The target is a J domain-containing protein from a Myxococcales bacterium, and the sequence shown may be only one domain of it. J domains are best known as partners of Hsp70 chaperones. No laboratory measurement of binding enters this account: every structure and every effect described here is computed.

Target sequence: MSADWRTAVLRVAQRLDQLNYFQLLNLKQDASGTEIRGGFRRLAQHYHPDRLGGMDDPELHQAVSAIYRRITEAYSTLRNPITKAAYIEGLEGGELRLDTGKVRSRSLARKKAEEPGKTEAGKRHYQAALAALEKGDLRAAKSEIRSALLFERDEPGFQALLKRIESG

The binder is a 78-residue miniprotein of three helices.

Starting binder sequence: SESLFELVARLMSEILSEMLNAPNKKEAKAHASDYRKLRKNVEEELKTSKSLSKSEKKAIRSLMRKFDKAFNKIEKSL

A model of the two together, with the target as the first chain:
């Protein structure tokens, strides 16, 4: 397009590692889900690779591709409440991009810490009961949670799951 | 709160009732398998528990002998 547009694109591409996801999308940190989607959609149209056509300008192609990938990364992170919360936590510590390895590890650790049970046998049978429920096998789920209760009869999470199964 | 003896008595009774009330032989056999799994886990708990008294273990084993006798009768009739 114009030389002004090319200059602006190259400048944004050079600054990608200096912007947080909200800044990249031209949003405030308290932006709503609607505002996040609108910001992404506007920038995706502005930086869409199709706008380059058949231009023989490798530096511009690389810059547009880098921007498009980064705004997509930002949107994917901010539209999901779990990854958005993890991103904001890391941003408070100076991290401008989400580390998906750390998010995956934290999510698994948090789920494990929230799981009821203190014994290996109790936890194993509780997890088997959840797996059976996911498959819709209520008889198998009941069998597994009964075993969990043998090992930890006073565990509120096991008692609650049994009651839920019995009512379904 | 419920003792281990009371829990075992309740759970084993429930499984035997489920066997007797099953709508067909296939489902009765599935409940029989559930009985065997729970029975194995009762024995595991008796072997590994540090909190159960010798008297408590003896009582639960006596209870299990009675349930095993009833279970065998029901399974034989399937």
């Amino acid at each position: 397009m114009s030389a002004d547009w090319r200059t602006a694109v190259l400048r944004v591409a050079q600054r990608l590692d200096q912007l947080n996801y909200f800044q990249l999308l031209n949003l405030k940190q308290d932006a709503s889900g609607t505002e996040i989607r609108g910001g992404f959609r506007r920038l995706a149209q502005h930086y869409h690779p199709d706008r380059l056509g058949g231009m023989d300008d490798p530096e511009l192609h690389q810059a547009v591709s880098a921007i498009y990938r980064r705004i997509t990364e930002a949107y994917s992170t901010l539209r999901n409440p779990i990854t958005k919360a993890a991103y904001i936590e890391g941003l408070e510590g100076g991290e401008l991009r989400l580390d998906t390895g750390k998010v995956r590890s934290r999510s698994l650790a948090r789920k494990k810490a929230e799981e009821p049970g203190k014994t290996e046998a109790g936890k194993r049978h509780y997890q088997a009961a959840l797996a059976a429920l996911e498959k819709g096998d209520l008889r198998a789920a009941k069998s597994e949670i009964r075993s969990a209760l043998l090992f930890e009869r006073d565990e509120p999470g096991f008692q609650a799951l049994l009651k839920r199964i019995e009512s379904g | 709160s419920e003792s281990l003896f009371e829990l075992v008595a309740r759970l084993m009774s429930e499984i035997l009732s489920e066997m007797l009330n099953a709508p067909n032989k296939k489902e009765a056999k599935a409940h029989a398998s559930d009985y065997r799994k729970l029975r194995k886990n009762v024995e595991e708990e008796l072997k590994t528990s540090k909190s159960l008294s010798k008297s408590e273990k003896k009582a639960i084993r006596s209870l299990m002998r009675k349930f095993d006798k009833a279970f065998n009768k029901i399974e034989k009739s399937l």

The site lies late in the target chain, mostly on helices. One part is basic, with Arg139, Lys142 and Arg146; another is nonpolar, with Leu149, Leu150 and Phe151. Small polar residues, Ser143 and Ser147, sit among them, His125 and Glu166 lie at the edges, and Arg153 and Asp154 belong to a loop.

In the starting model, the binder's first two helices make nearly all the contacts. On helix 1, Leu7 covers target Leu149, Leu150 and Arg153, Leu11 rests on Arg146, and Glu14 and Glu18 form salt bridges with the basic residues, though Glu14 also lies near the like-charged Glu166. On helix 2, Ala30 and His31 touch Arg139, Asp34 forms a salt bridge with it, Leu38 and Val42 meet Leu150, and Asn41, Glu44 and Glu45 lie against Phe151. This design is the first current lead; each variant is built on whichever design is the lead at that point.

The first variant carries one mutation, Glu18 to Phe, in helix 1. It is predicted to be strongly deleterious. Glu18 forms salt bridges with target Lys142 and Arg146; Phe18 makes no lasting contact, and the binder settles in a different pose. A likely reason is that an uncharged ring cannot answer two positive charges. The starting design remains the lead.

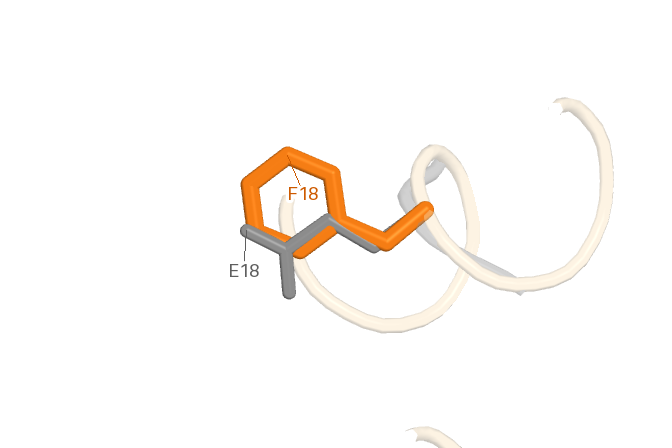
Glu18 to Phe, with the old side chain gray and the new one orange, the old binder laid onto the new pose; target residues would be blue, but none is close enough to be drawn. Each close-up shows one of several predicted models, with close polar atoms joined by dashes; the discussion ignores those that don't recur across predictions.

The next variant combines Glu2 to Pro, Leu7 to Pro, Glu14 to Asp and Asp34 to His. The set is expected to hurt badly, and the model no longer places the binder dependably. Before the change, the backbone of Glu2 hydrogen-bonds to target Arg153, Leu7 covers the leucines, and Glu14 and Asp34 pair with Arg146 and Arg139. Proline tends to disrupt a helix, so Pro7 may contribute, but the four effects cannot be separated. The lead is unchanged.

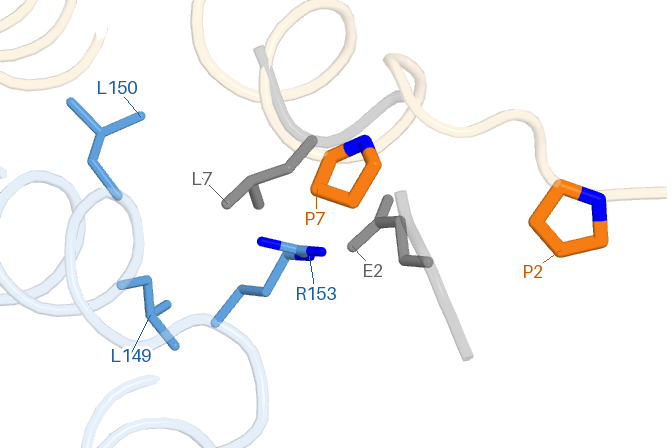
Glu2 to Pro and Leu7 to Pro, the variant laid onto the earlier design's pose, near target Leu149, Leu150 and Arg153.

Another four-part variant has Ile15 to Met, Leu38 to Met, Val42 to Tyr and Glu45 to Leu. It is predicted to be plainly deleterious, even though several contacts grow. Met15 now rests on target Arg146, Leu45 reaches Leu150 as well as Phe151, Asn41 hydrogen-bonds to His125, and Glu44 pairs with Arg124. Against this, Met38 trades Leu150 for Ser147, and the unmutated Leu7 loses Leu149 and Leu150. That loss of nonpolar contact may outweigh the gains. The starting design stays in the lead.

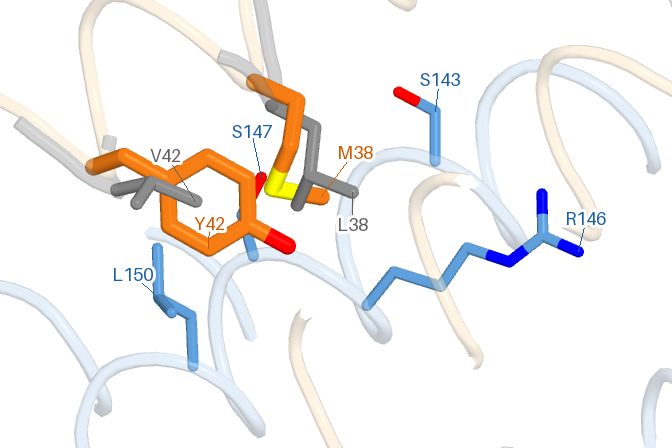
Leu38 to Met and Val42 to Tyr, near target Ser143, Arg146, Ser147 and Leu150.

Attention moves to the start of helix 2, with Ala30 to Tyr and His31 to Glu. Together they are predicted to be very harmful. Tyr30 still touches target Arg139, and Glu31 forms a salt bridge with it, as does the binder's own Glu27. Asp34, however, loses its salt bridge to that same arginine. The new acids perhaps compete with Asp34 for one positive charge. Neither mutation is kept.

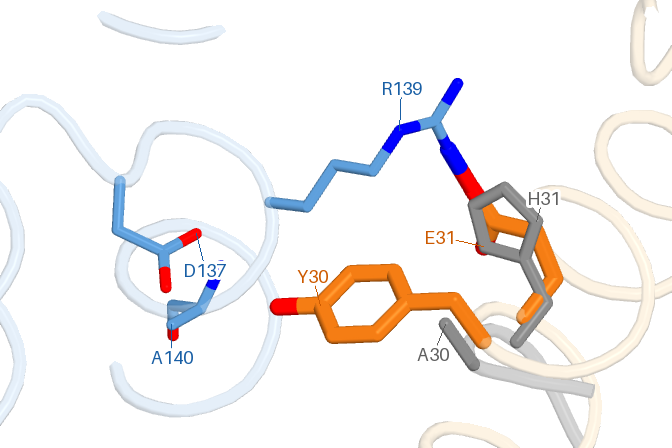
Ala30 to Tyr and His31 to Glu, near target Asp137, Arg139 and Ala140.

His31 to Tyr is then tried alone, and it is predicted to be beneficial. Both side chains lie against target Arg139, so the listed contacts do not account for the gain. Tyrosine's larger aromatic ring may simply cover more of the arginine. Tyr31 is carried forward in the new current lead.

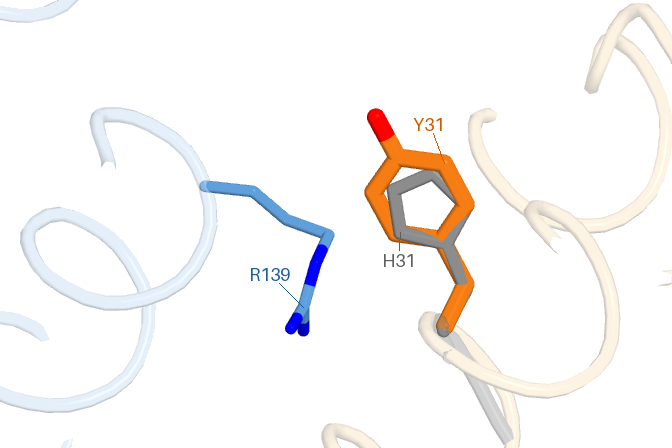
His31 to Tyr, near target Arg139.

The next variant adds Ala30 to Leu, Glu45 to Ala, Ser51 to Glu and Ala70 to Thr. This group too is expected to help. Leu30 keeps the contact with target Arg139, while Ala45 touches Leu150 in addition to Phe151; positions 51 and 70 have no steady contact before or after. Elsewhere, Leu4 gains Leu150, Asn41 rests on Ser147, and Glu44 pairs with Arg124. Removing the charge of Glu45 beside nonpolar residues is one plausible source of the gain, but the group shares the credit. All four mutations join the lead.

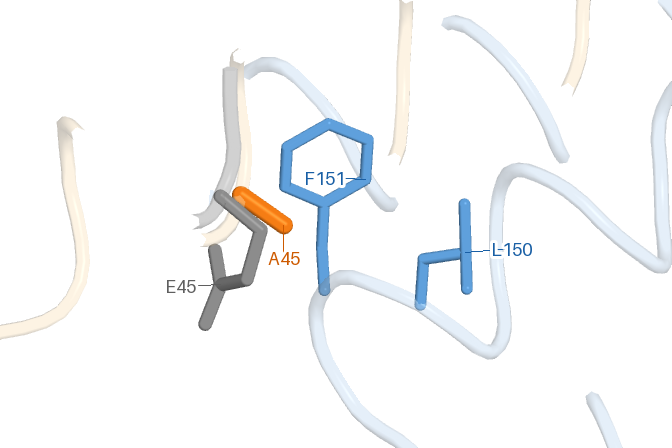
Glu45 to Ala, near target Leu150 and Phe151.

One of those four is now reversed: Thr70 to Ala, in helix 3. The effect is predicted to be neutral. Neither side chain touches the target, which fits the lack of change and suggests that Thr70 was not essential to the previous gain. The lead keeps Thr70.

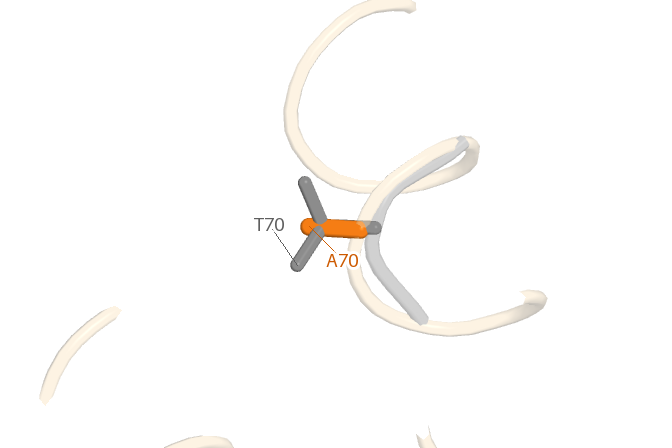
Thr70 to Ala, with no target residue close enough to be drawn.

Back in helix 1, a variant combines Leu4 to Asp, Leu7 to Phe, Glu14 to Asp and Glu18 to Asp. It is predicted to be strongly deleterious. Asp4 exchanges contact with target Leu150 for a salt bridge to Arg153, Phe7 still covers the leucines, and Asp14 still pairs with Arg146. Asp18, by contrast, loses both of its partners, Lys142 and Arg146. Aspartate has the same charge as glutamate but is shorter, and may not reach. The lead does not change.

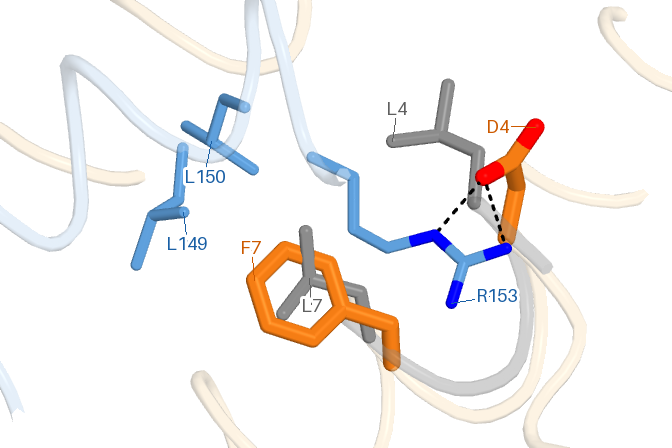
Leu4 to Asp and Leu7 to Phe, near target Leu149, Leu150 and Arg153.

Glu18 to Asp returns, this time beside Leu11 to Arg. The pair is expected to hurt severely, and no reliable placement of the binder emerges. Leu11 rests on target Arg146 in the lead, so Arg11 would bring a second positive charge to that spot, and repulsion is a reasonable suspicion. The two mutations are not separated, and both are dropped.

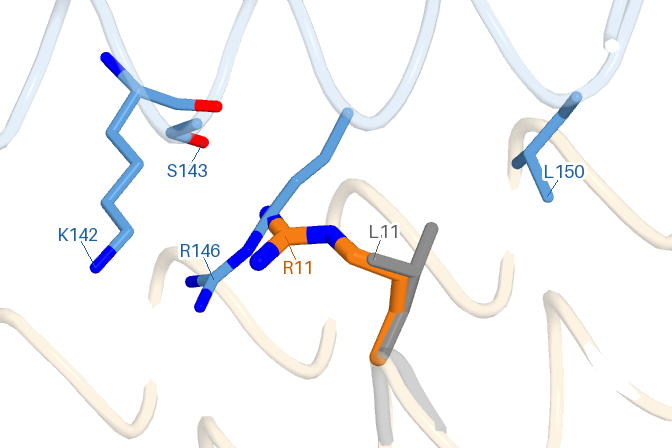
Leu11 to Arg, the variant laid onto the earlier design's pose, near target Lys142, Ser143, Arg146 and Leu150.

At position 31, Tyr31 to Trp is tested alone. It is predicted to be very harmful, although Trp31, like Tyr31, lies against target Arg139. The contacts do not explain so large a drop; the greater bulk of tryptophan may fit poorly here. Tyr31 stays.

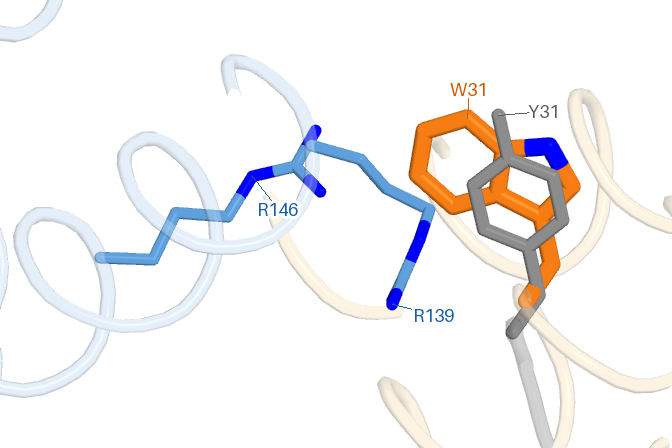
Tyr31 to Trp, near target Arg139 and Arg146.

Two mutations further along helix 2 come next: Val42 to Thr and Thr48 to Val. Together they are predicted to be beneficial. Thr42 has only a marginal contact with target Leu150, and Leu38 gives up its contact with Ser147, but Val48 settles against Phe151, which Thr48 only grazed. A nonpolar side chain suits that aromatic neighbor, so Val48 is the likelier contributor, though the pair is not split. Both enter the new current lead.

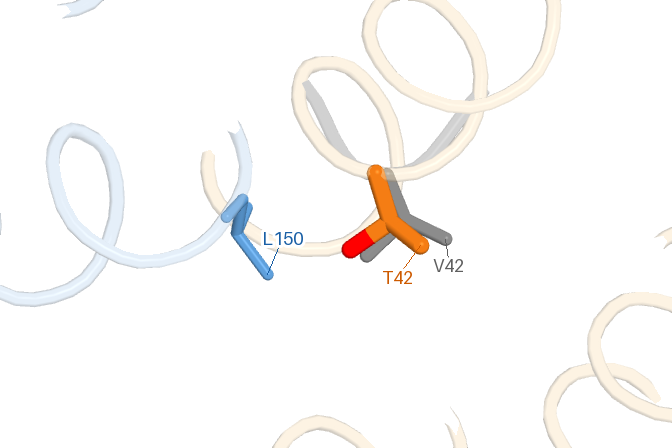
Val42 to Thr, near target Leu150.

A four-part variant follows, with Phe5 to Tyr, Asn41 to His, Thr42 to Ser and Glu44 to Ile. Overall it is predicted to be neutral. Residue 5 makes no steady contact either way. His41 keeps the hydrogen bond to target Ser147 and adds contact with His125, Ser42 remains marginal against Leu150, and Ile44 touches Phe151 just as Glu44 does. The largely preserved contacts fit the flat result, and the lead stands.

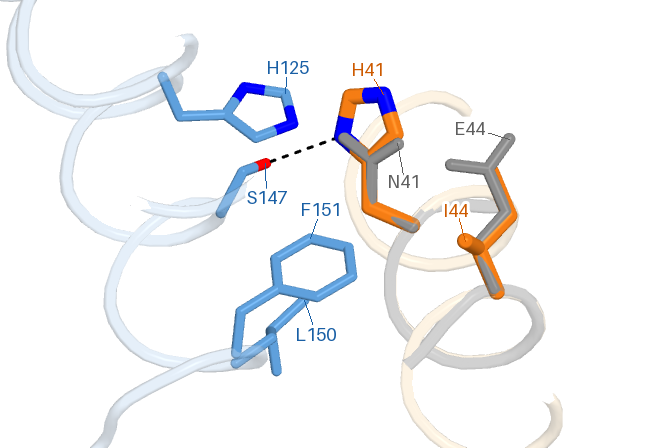
Asn41 to His and Glu44 to Ile, near target His125, Ser147, Leu150 and Phe151.

Asp34 to Ala is a single mutation in the middle of helix 2. It is predicted to be strongly deleterious, with the binder's position no longer well defined. Asp34 forms a salt bridge with target Arg139 and rests on Ser143; alanine has no charge to offer the arginine, which probably explains the loss. Asp34 is retained.

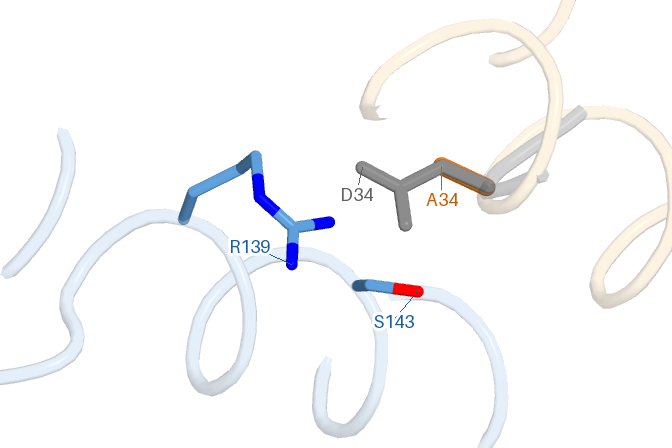
Asp34 to Ala, the variant laid onto the earlier design's pose, near target Arg139 and Ser143.

The next variant joins Glu14 to Ala, Ile15 to Arg, Glu18 to Phe and Ala45 to Val. It is expected to be deeply harmful, and the modelled complex again lacks a trustworthy arrangement. Two acids that pair with target Arg146 and Lys142 disappear while a positive charge arrives, so the charge balance probably turns unfavorable. The share of each mutation is unknown, and none is kept.

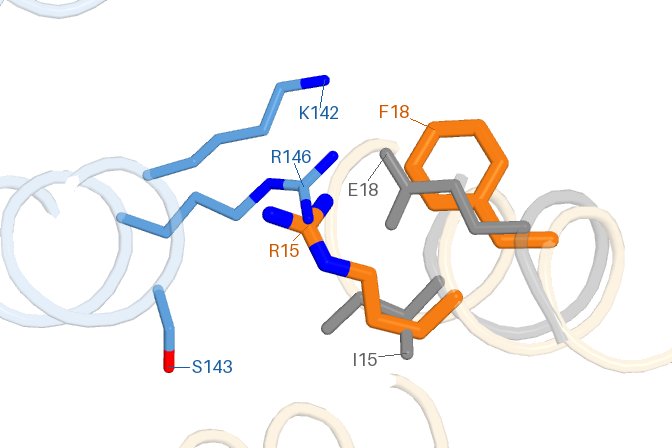
Ile15 to Arg and Glu18 to Phe, the variant laid onto the earlier design's pose, near target Lys142, Ser143 and Arg146.

The last variant holds Phe5 to Tyr, Tyr31 to His, Val48 to Ile and Lys54 to Glu. It is predicted to be neutral. His31 still lies against target Arg139 and Ile48 against Phe151, while residues 5 and 54 make no steady contact. With the contacts conserved, little change is unsurprising, though small opposing effects could be hidden. The lead is not replaced.

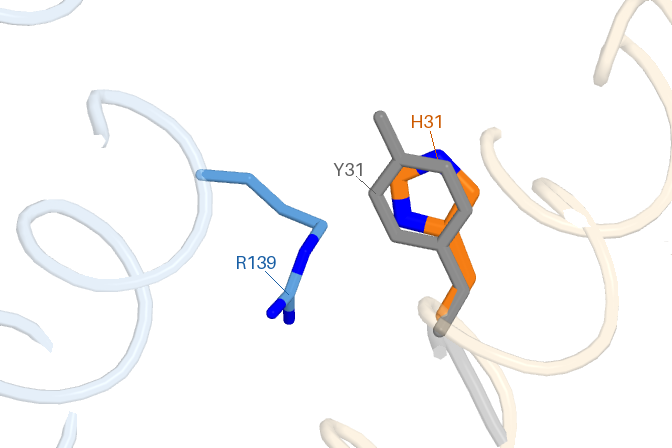
Tyr31 to His, near target Arg139.

The overall best is therefore the lead that gained Thr42 and Val48. It also carries Leu30, Tyr31, Ala45, Glu51 and Thr70, and is predicted to be far better than the starting design.

Final binder sequence: SESLFELVARLMSEILSEMLNAPNKKEAKLYASDYRKLRKNTEEALKVSKELSKSEKKAIRSLMRKFDKTFNKIEKSL

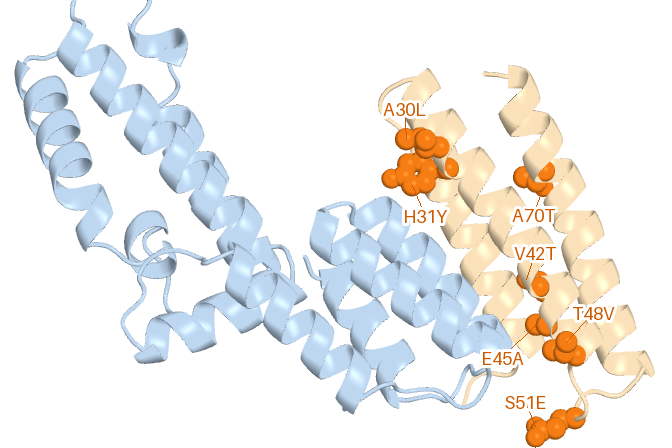
The whole final complex, with the target pale blue, the binder pale orange, and the side chains that differ from the start shown as orange spheres.

What the predictions favor is a binder that matches the site's two characters. Facing the basic part, it wants acids. Asp34 opposite target Arg139 and Glu18 opposite Lys142 and Arg146 have the clearest support, since replacing either alone with an uncharged residue is costly. Shortening Glu18 to Asp appears only in harmful combinations, as does every change to Glu14, so those cases are suggestive. Extra acid near Arg139 is no sure gain, as Glu31 shows alongside Tyr30.

Facing the nonpolar part, the binder wants nonpolar side chains: Leu4, Leu7 and Leu38 near Leu150, and Val or Ile at 48 against Phe151. Leu11, resting on Arg146, is also best left alone; a positive charge there is a poor prospect, though it was tried only beside Asp18. Ala45 belongs to a helpful group, while Leu and Val there occur only in harmful ones, which leaves its ideal size open.

Position 31 favors an aromatic ring of moderate size. Tyr beats His in the direct comparison, His is tolerated in a later mixed variant, and Trp is disfavored. Positions 41, 42 and 44 seem more forgiving, and residues facing away from the target, such as 70, offer little leverage.